Scientist: The target is the toxin co-regulated pilus biosynthesis protein Q C-terminal domain-containing protein from Idiomarina tyrosinivorans.

Target sequence: MVSPKFALHKGPLQPQIERLLTAEFNVDTVDWQASPHHQWPTEFTVEAVSWRQVLGKILSAYKLQAVFYANRSAVIRYREQ

Starting minibinder: MSFEEFKKLSKEEIDKIIEKIAKRFGLSDKDAELLKKNSDKIDMLIEEDEDENGEPVPYPLALEPKGEVSPEFEELLNKIKKLPYVI

Structure prediction before any mutation:
């Protein structure tokens, strides 16, 4: 089994997260409720044992969470506290 | 687990997945049984998750009826679709 790997590029965070959600989580609709101005600072590939963990690592760096509903939608917002 | 992989599961395997989903979302025993009774009428796209002990717990990223379903089951599906899963 090859571990999930997602290549992040220097630049805006939002389109990269939305791409990950669409590609690996089968999300149709993303409601981005966080700053559109977050930047990922480097070229870096995130690897983990699952796509859930890949997403979690990226989001935790910005204190973000993803809220999924079983209708192929997700909300991206700041964690409480 | 893809939709195609879900289609290959035995009834017993599906029932175990449904029990875990019901426990995660706090579904009543009645709702869990209704979901098991009608499991042949749905497709699920399932993501792997872990409970507090590191045990695998399924999470439905999509739950789609294969065709027409009873009003009672449709209401249950709509209830489940409103339940959040947070990463």
């Amino acid at each position: 089994m090859v571990s999930p790997k997602f290549a992040l590029h220097k630049g805006p965070l939002q389109p990269q997260i939305e791409r990950l959600l669409t590609a690996e989580f089968n999300v149709d609709t993303v409601d981005w409720q966080a700053s559109p101005h977050h930047q990922w600072p480097t070229e870096f590939t995130v690897e983990a044992v699952s796509w859930r963990q890949v997403l979690g690592k990226i989001l935790s760096a910005y204190k973000l969470q993803a809220v999924f509903y079983a209708n192929r939608s997700a909300v991206i917002r700041y964690r409480e506290q | 687990m893809s939709f195609e992989e879900f289609k290959k599961l035995s009834k017993e395997e599906i029932d175990k997945i449904i029990e875990k989903i019901a426990k995660r979302f706090g579904l009543s025993d009645k709702d869990a049984e209704l979901l098991k009774k009608n499991s042949d009428k749905i497709d699920m796209l399932i993501e792997e998750d872990e409970d507090e002990n590191g045990e695998p717990v399924p999470y439905p990223l999509a739950l789609e009826p294969k065709g027409e379903v009873s009003p009672e089951f449709e209401e249950l599906l709509n209830k489940i679709k409103k339940l959040p899963y947070v990463i």

Colleague: Every structure and binding outcome here comes from computation rather than measurement.

Scientist: Are the binder replacements P56K and L63I favourable for predicted binding?

Colleague: Favourable, by prediction, so they become the baseline. Both sit in the binder's second strand. Position 56 has no steady target contact either way, while I63 forms a backbone hydrogen bond with target A70, which L63 only grazes. Binder P60 and A62 also settle against target A70 and R72. The strand may fit better, though neither replacement is tested alone.

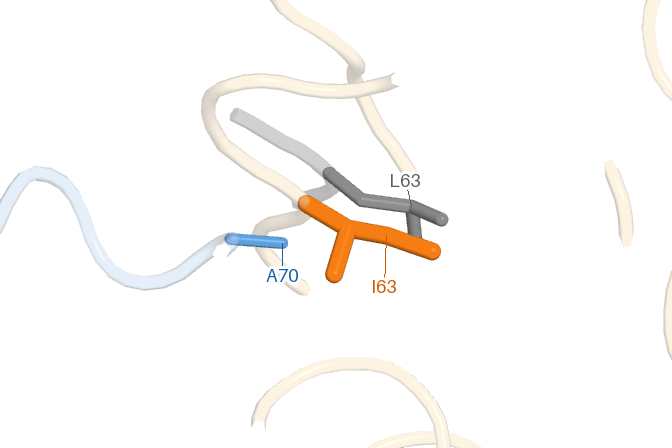
L63I beside target A70, with the old side chain gray, the new one orange and target residues blue. These views use one predicted model apiece and draw its polar contacts as dashes; the text goes by what most predictions agree on, which may be fewer bonds.

Scientist: Would E64D with K82E be expected to raise or lower binding?

Colleague: They're predicted to lower it, so the baseline stays. The shorter D64 keeps the salt bridge to target R72, and helical position 82 only brushes target Y69 with either charge. Binder F3 even gains contact with R72, so the contacts don't explain the loss.

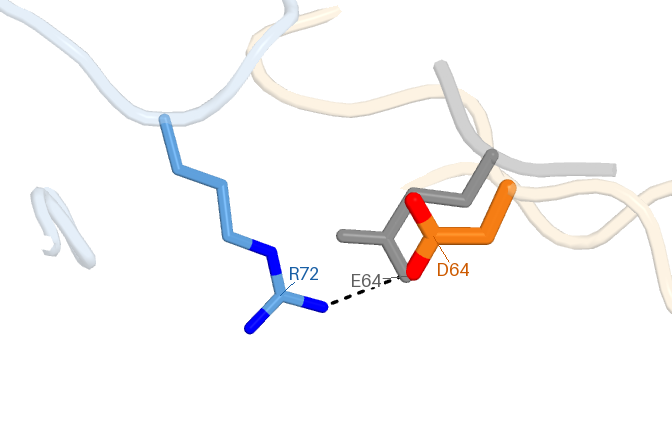
E64D beside target R72.

Scientist: How does a variant with D49E and Y85F rank?

Colleague: About level with the baseline in predicted binding, and it isn't kept. In the first strand, E49 preserves the salt bridge to target R52. In the third, F85 retains tyrosine's packing and backbone hydrogen bond with target F68 and adds contact with R52, while binder A62 loses target R72. Tyrosine's hydroxyl seems dispensable.

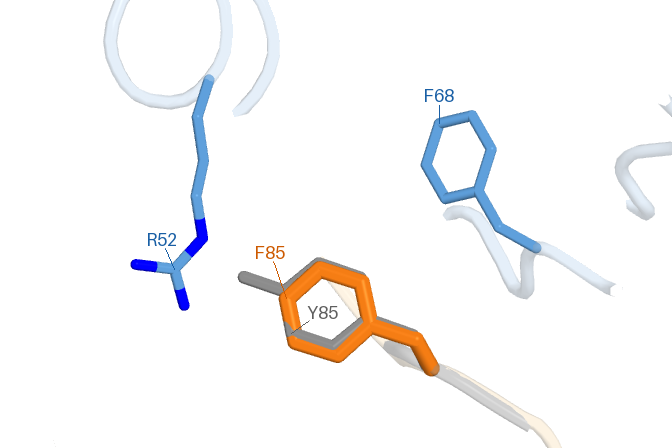
Y85F with target R52 and F68.

Scientist: Does Y85L do anything to modelled binding?

Colleague: Yes, it's predicted to weaken it, so Y85 stays. Leucine keeps the backbone bond to target F68 but no longer packs against it. Binder I87 also loses target L55, and binder R24 comes near the like-charged target R52. An aromatic ring probably fills this site better.

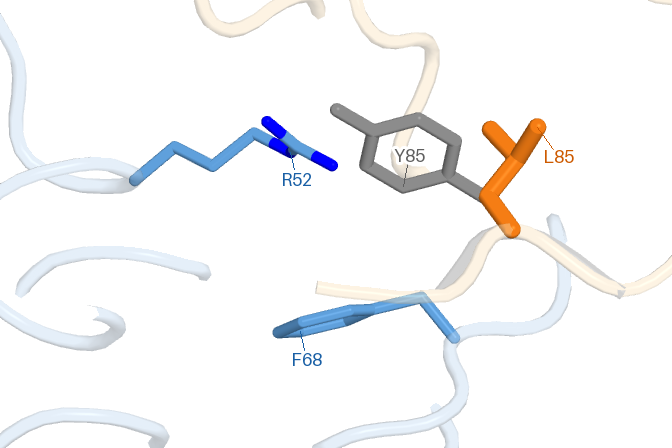
Y85L with target R52 and F68.

Scientist: Are A62P and E64F together favourable or unfavourable?

Colleague: Strongly unfavourable in the prediction, and both are dropped. In the baseline, A62 rests against target R72 and E64 pairs with its charge. The variant has no reliable docking position, so its contacts are unknown. Proline lacks the backbone NH used in strand pairing, and phenylalanine can't form a salt bridge; either could matter.

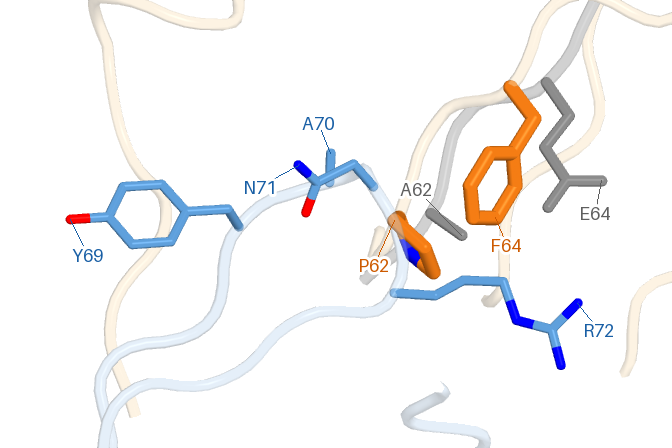
E64F and A62P laid onto the earlier design's pose, with target Y69, A70, N71 and R72.

Scientist: Is E47Y with Y85F predicted to raise or lower binding?

Colleague: It's expected to raise it, and this becomes the baseline. E47, in the first strand, hardly reaches target R52. Y47 lies against target F25 and R52 and hydrogen-bonds to the R52 backbone, a plausible fit for a ring with a polar tip. F85 keeps its contacts with target F68.

Elsewhere, binder L45 reaches target R72, binder I87 reaches target F25, and binder L61 gains a backbone bond with target N71, though the E64 salt bridge goes. The new contacts suggest Y47 matters, but this round doesn't isolate it.

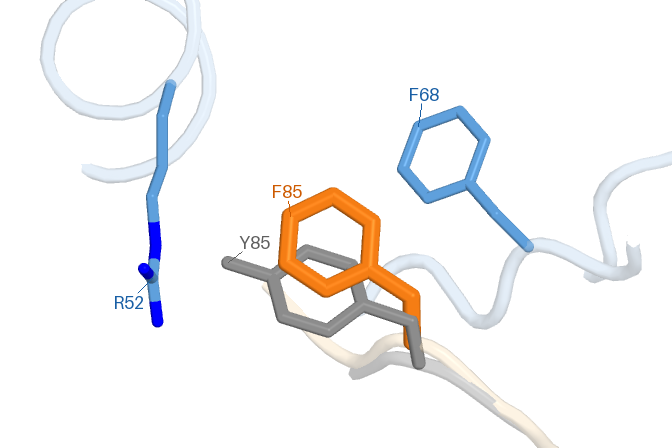
Y85F with target R52 and F68.

Scientist: Where do Y47H and F85R together rank?

Colleague: Far below the baseline, as modelled, so neither is kept. No trustworthy pose emerges. Y47's contacts with target F25 and R52 and F85's packing on target F68 are both at stake. Histidine offers a smaller ring, and arginine may bring positive charge too near R52.

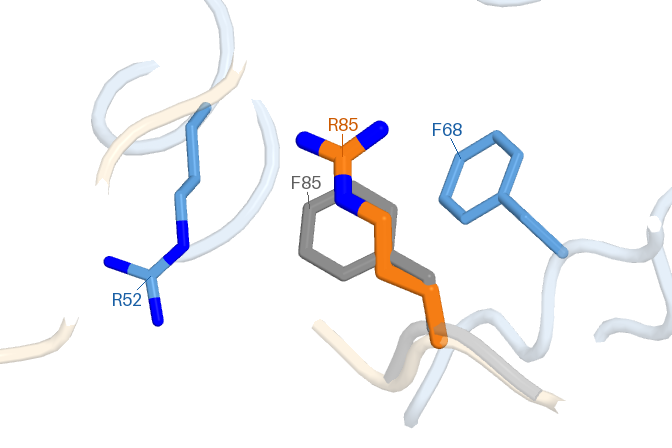
F85R with target R52 and F68.

Scientist: Does V57I affect computed binding at all?

Colleague: Yes, it strengthens predicted binding and joins the baseline. Neither residue at this second-strand position touches the target steadily in this round, so the contacts offer no explanation.

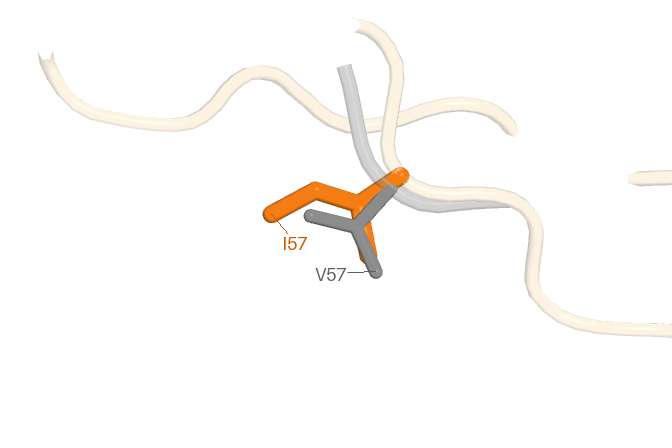
V57I, with no target residue close enough to be drawn.

Scientist: Is the neighbouring replacement P58V favourable?

Colleague: It's computed to be favourable and is carried forward. Position 58 has no lasting target contact before or after, but binder D49 gains a hydrogen bond to target S50. Valine suits a strand better than proline, so it may help indirectly by steadying the binder's sheet.

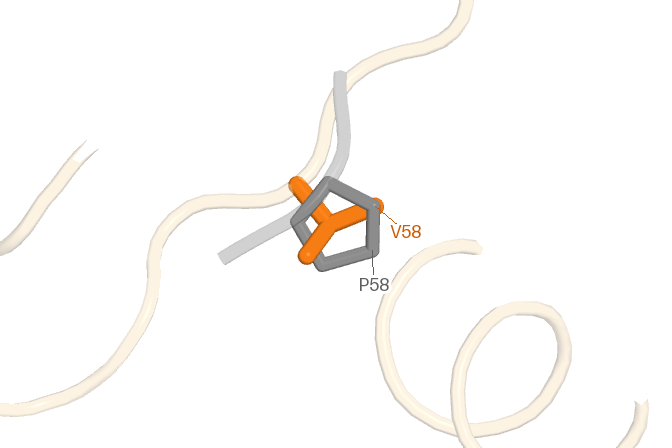
P58V, with no target residue close enough to be drawn.

Scientist: Would L45M be expected to raise or lower binding?

Colleague: Neither; predicted binding is about unchanged, so L45 stays. Both side chains reach from the first strand to target N26 and R72, and binder D49 adds contact with target S50. Flexible methionine seems an adequate substitute here.

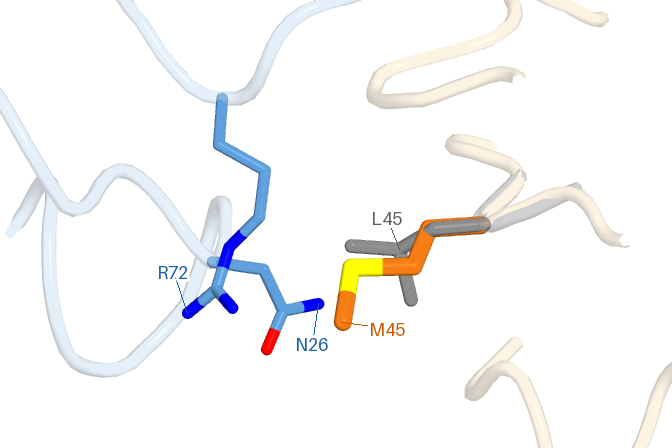
L45M with target N26 and R72.

Scientist: How should L61I be ranked?

Colleague: Level with the baseline, by prediction, and L61 remains. Isoleucine keeps the second strand's backbone bonds to target N71 and R72 but trades packing on target F25 for R72. Binder Y59 gains a hydrogen bond to the backbone of target Y69. The gains and losses may cancel.

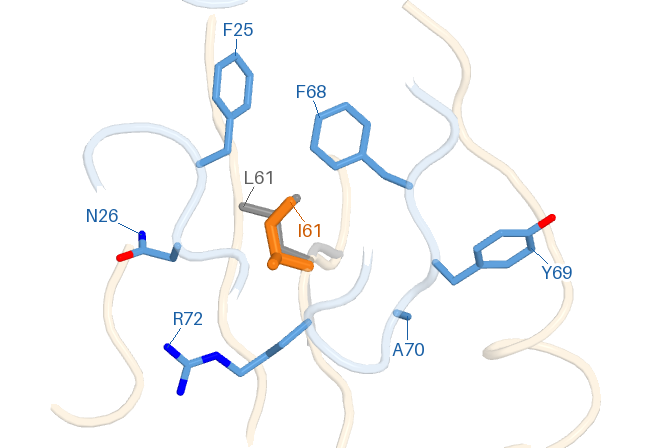
L61I with target F25, N26, F68, Y69, A70 and R72.

Scientist: Do F85Y and I87D together change modelled binding?

Colleague: Yes, they weaken it greatly in the prediction, and both are discarded. Y85 keeps its contacts with target F68 and adds a hydrogen bond to target R52. I87, the binder's last residue, nestles among target F25, R52, L55 and F68. D87 keeps R52 contact and the backbone bond to target A66, but loses F25, L55 and F68. Binder L45 and V86 also lose target R72 and Q65, respectively.

Tyrosine at 85 is tolerated in earlier rounds, so I suspect aspartate in a largely hydrophobic pocket, despite its new salt bridge to R52.

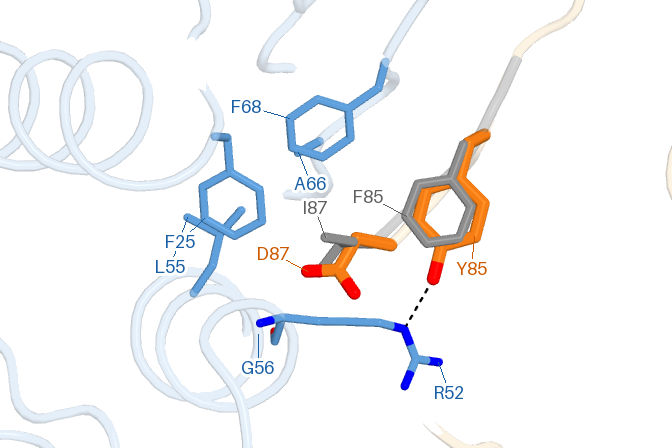
I87D and F85Y with target F25, R52, L55, G56, A66 and F68.

Scientist: Are K20R and Y59F favourable or unfavourable?

Colleague: Favourable, as computed, making a new baseline. Position 20, in the second helix, has no steady target contact either way. F59 still packs against target F68 but gives up tyrosine's hydrogen bond to its backbone. Binder F85 shifts its packing from F68 to target R52, and binder D49 meets target S50. The lost bond seems unnecessary, though the contacts don't clearly explain the gain.

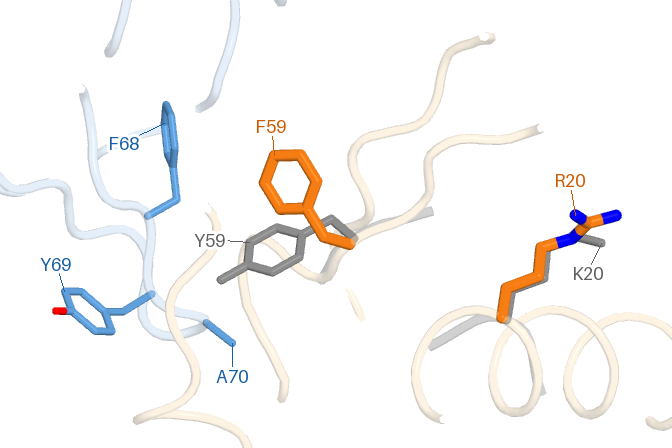
Y59F and K20R, with target F68, Y69 and A70.

Scientist: Is F3D with P84L predicted to raise or lower binding?

Colleague: It's expected to lower it sharply, so the baseline holds. F3, in the first helix, leans on target R72, whereas D3 makes no steady contact despite its complementary charge. In the loop before the third strand, L84 keeps proline's contact with target Y69 and adds target V67.

Binder F59 and F85 gain packing on target Y69 and F68, but binder D49 loses packing on target S50 and R52, and binder P60 leaves target A70. Losing either the aromatic ring or the rigid proline might unsettle the fit.

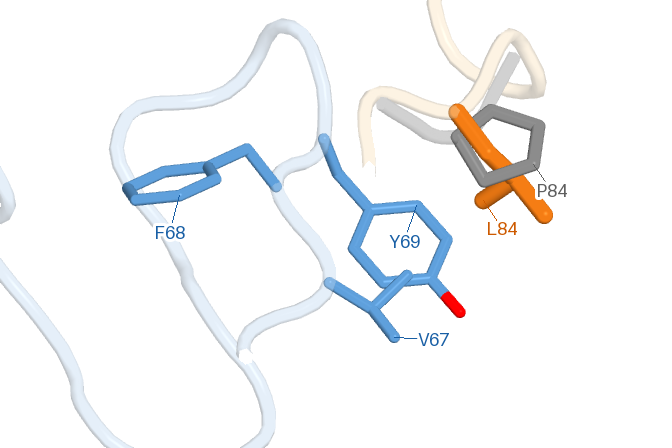
P84L with target V67, F68 and Y69.

Scientist: How does Y47N with F85K compare?

Colleague: Far below the baseline in predicted binding, and it's set aside. The complex has no dependable pose. Asparagine probably can't span target F25 and R52 as Y47 does, and lysine puts a positive charge where F85 meets R52. Again, the two effects can't be separated.

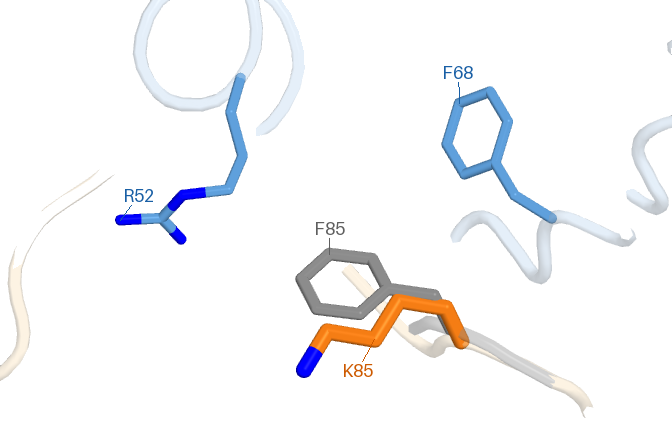
F85K with target R52 and F68.

Scientist: Do L45I and P60Y do anything to computed binding?

Colleague: Yes, they're predicted to weaken it greatly, so neither is adopted. Position 45 still touches target N26, and second-strand position 60 still touches target A70. Isoleucine's branching or tyrosine's bulk might strain the fit, but the contacts don't reveal the cause.

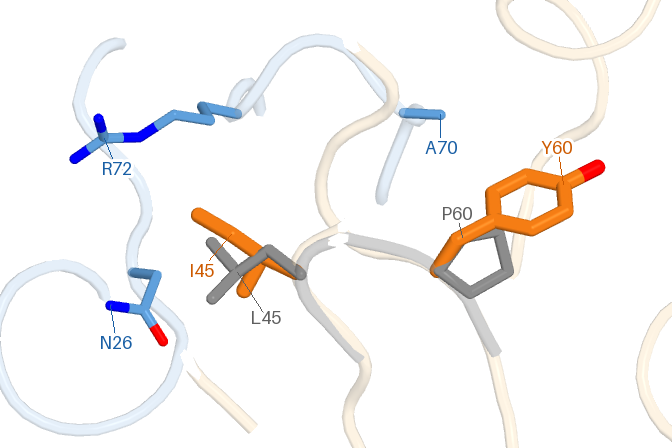
L45I and P60Y with target N26, A70 and R72.

Scientist: Which design is best overall?

Colleague: The one carrying K20R, E47Y, P56K, V57I, P58V, Y59F, L63I and Y85F. Its predicted binding is far better than the starting design's, and its modelled interface is confident.

Final sequence: MSFEEFKKLSKEEIDKIIERIAKRFGLSDKDAELLKKNSDKIDMLIYEDEDENGEKIVFPLAIEPKGEVSPEFEELLNKIKKLPFVI

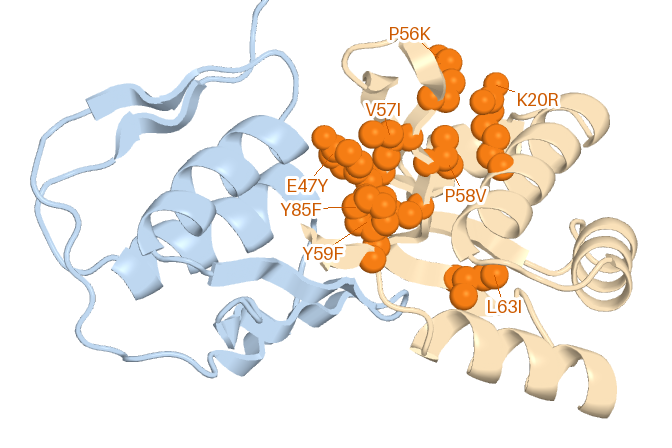
The whole final complex, with the target pale blue, the binder pale orange and side chains that differ from the start as orange spheres.

Scientist: What does this target want from a binder?

Colleague: The predictions favour backbone pairing supported by hydrophobic packing. Binder L61 and I63 bond to the target backbone from A70 to R72, while binder F85 and I87 bond to target F68 and A66.

On the binder, they favour a hydrophobic residue at 87 for the pocket of target F25, L55 and F68, and aromatic rings at 47, 59 and 85 around target F25, R52 and F68. An acid at 49 pairs with target R52, and strand-friendly I57 and V58 help, with I57 touching R52 in the final model. Positions 45 and 61 tolerate methionine and isoleucine, respectively.

They argue against leucine at 85 and, from paired replacements only, against charges at 85 or 87, smaller polar residues at 47 and proline at 62. Binder F3, P60 and P84 are safest left in place, against target R72, A70 and Y69.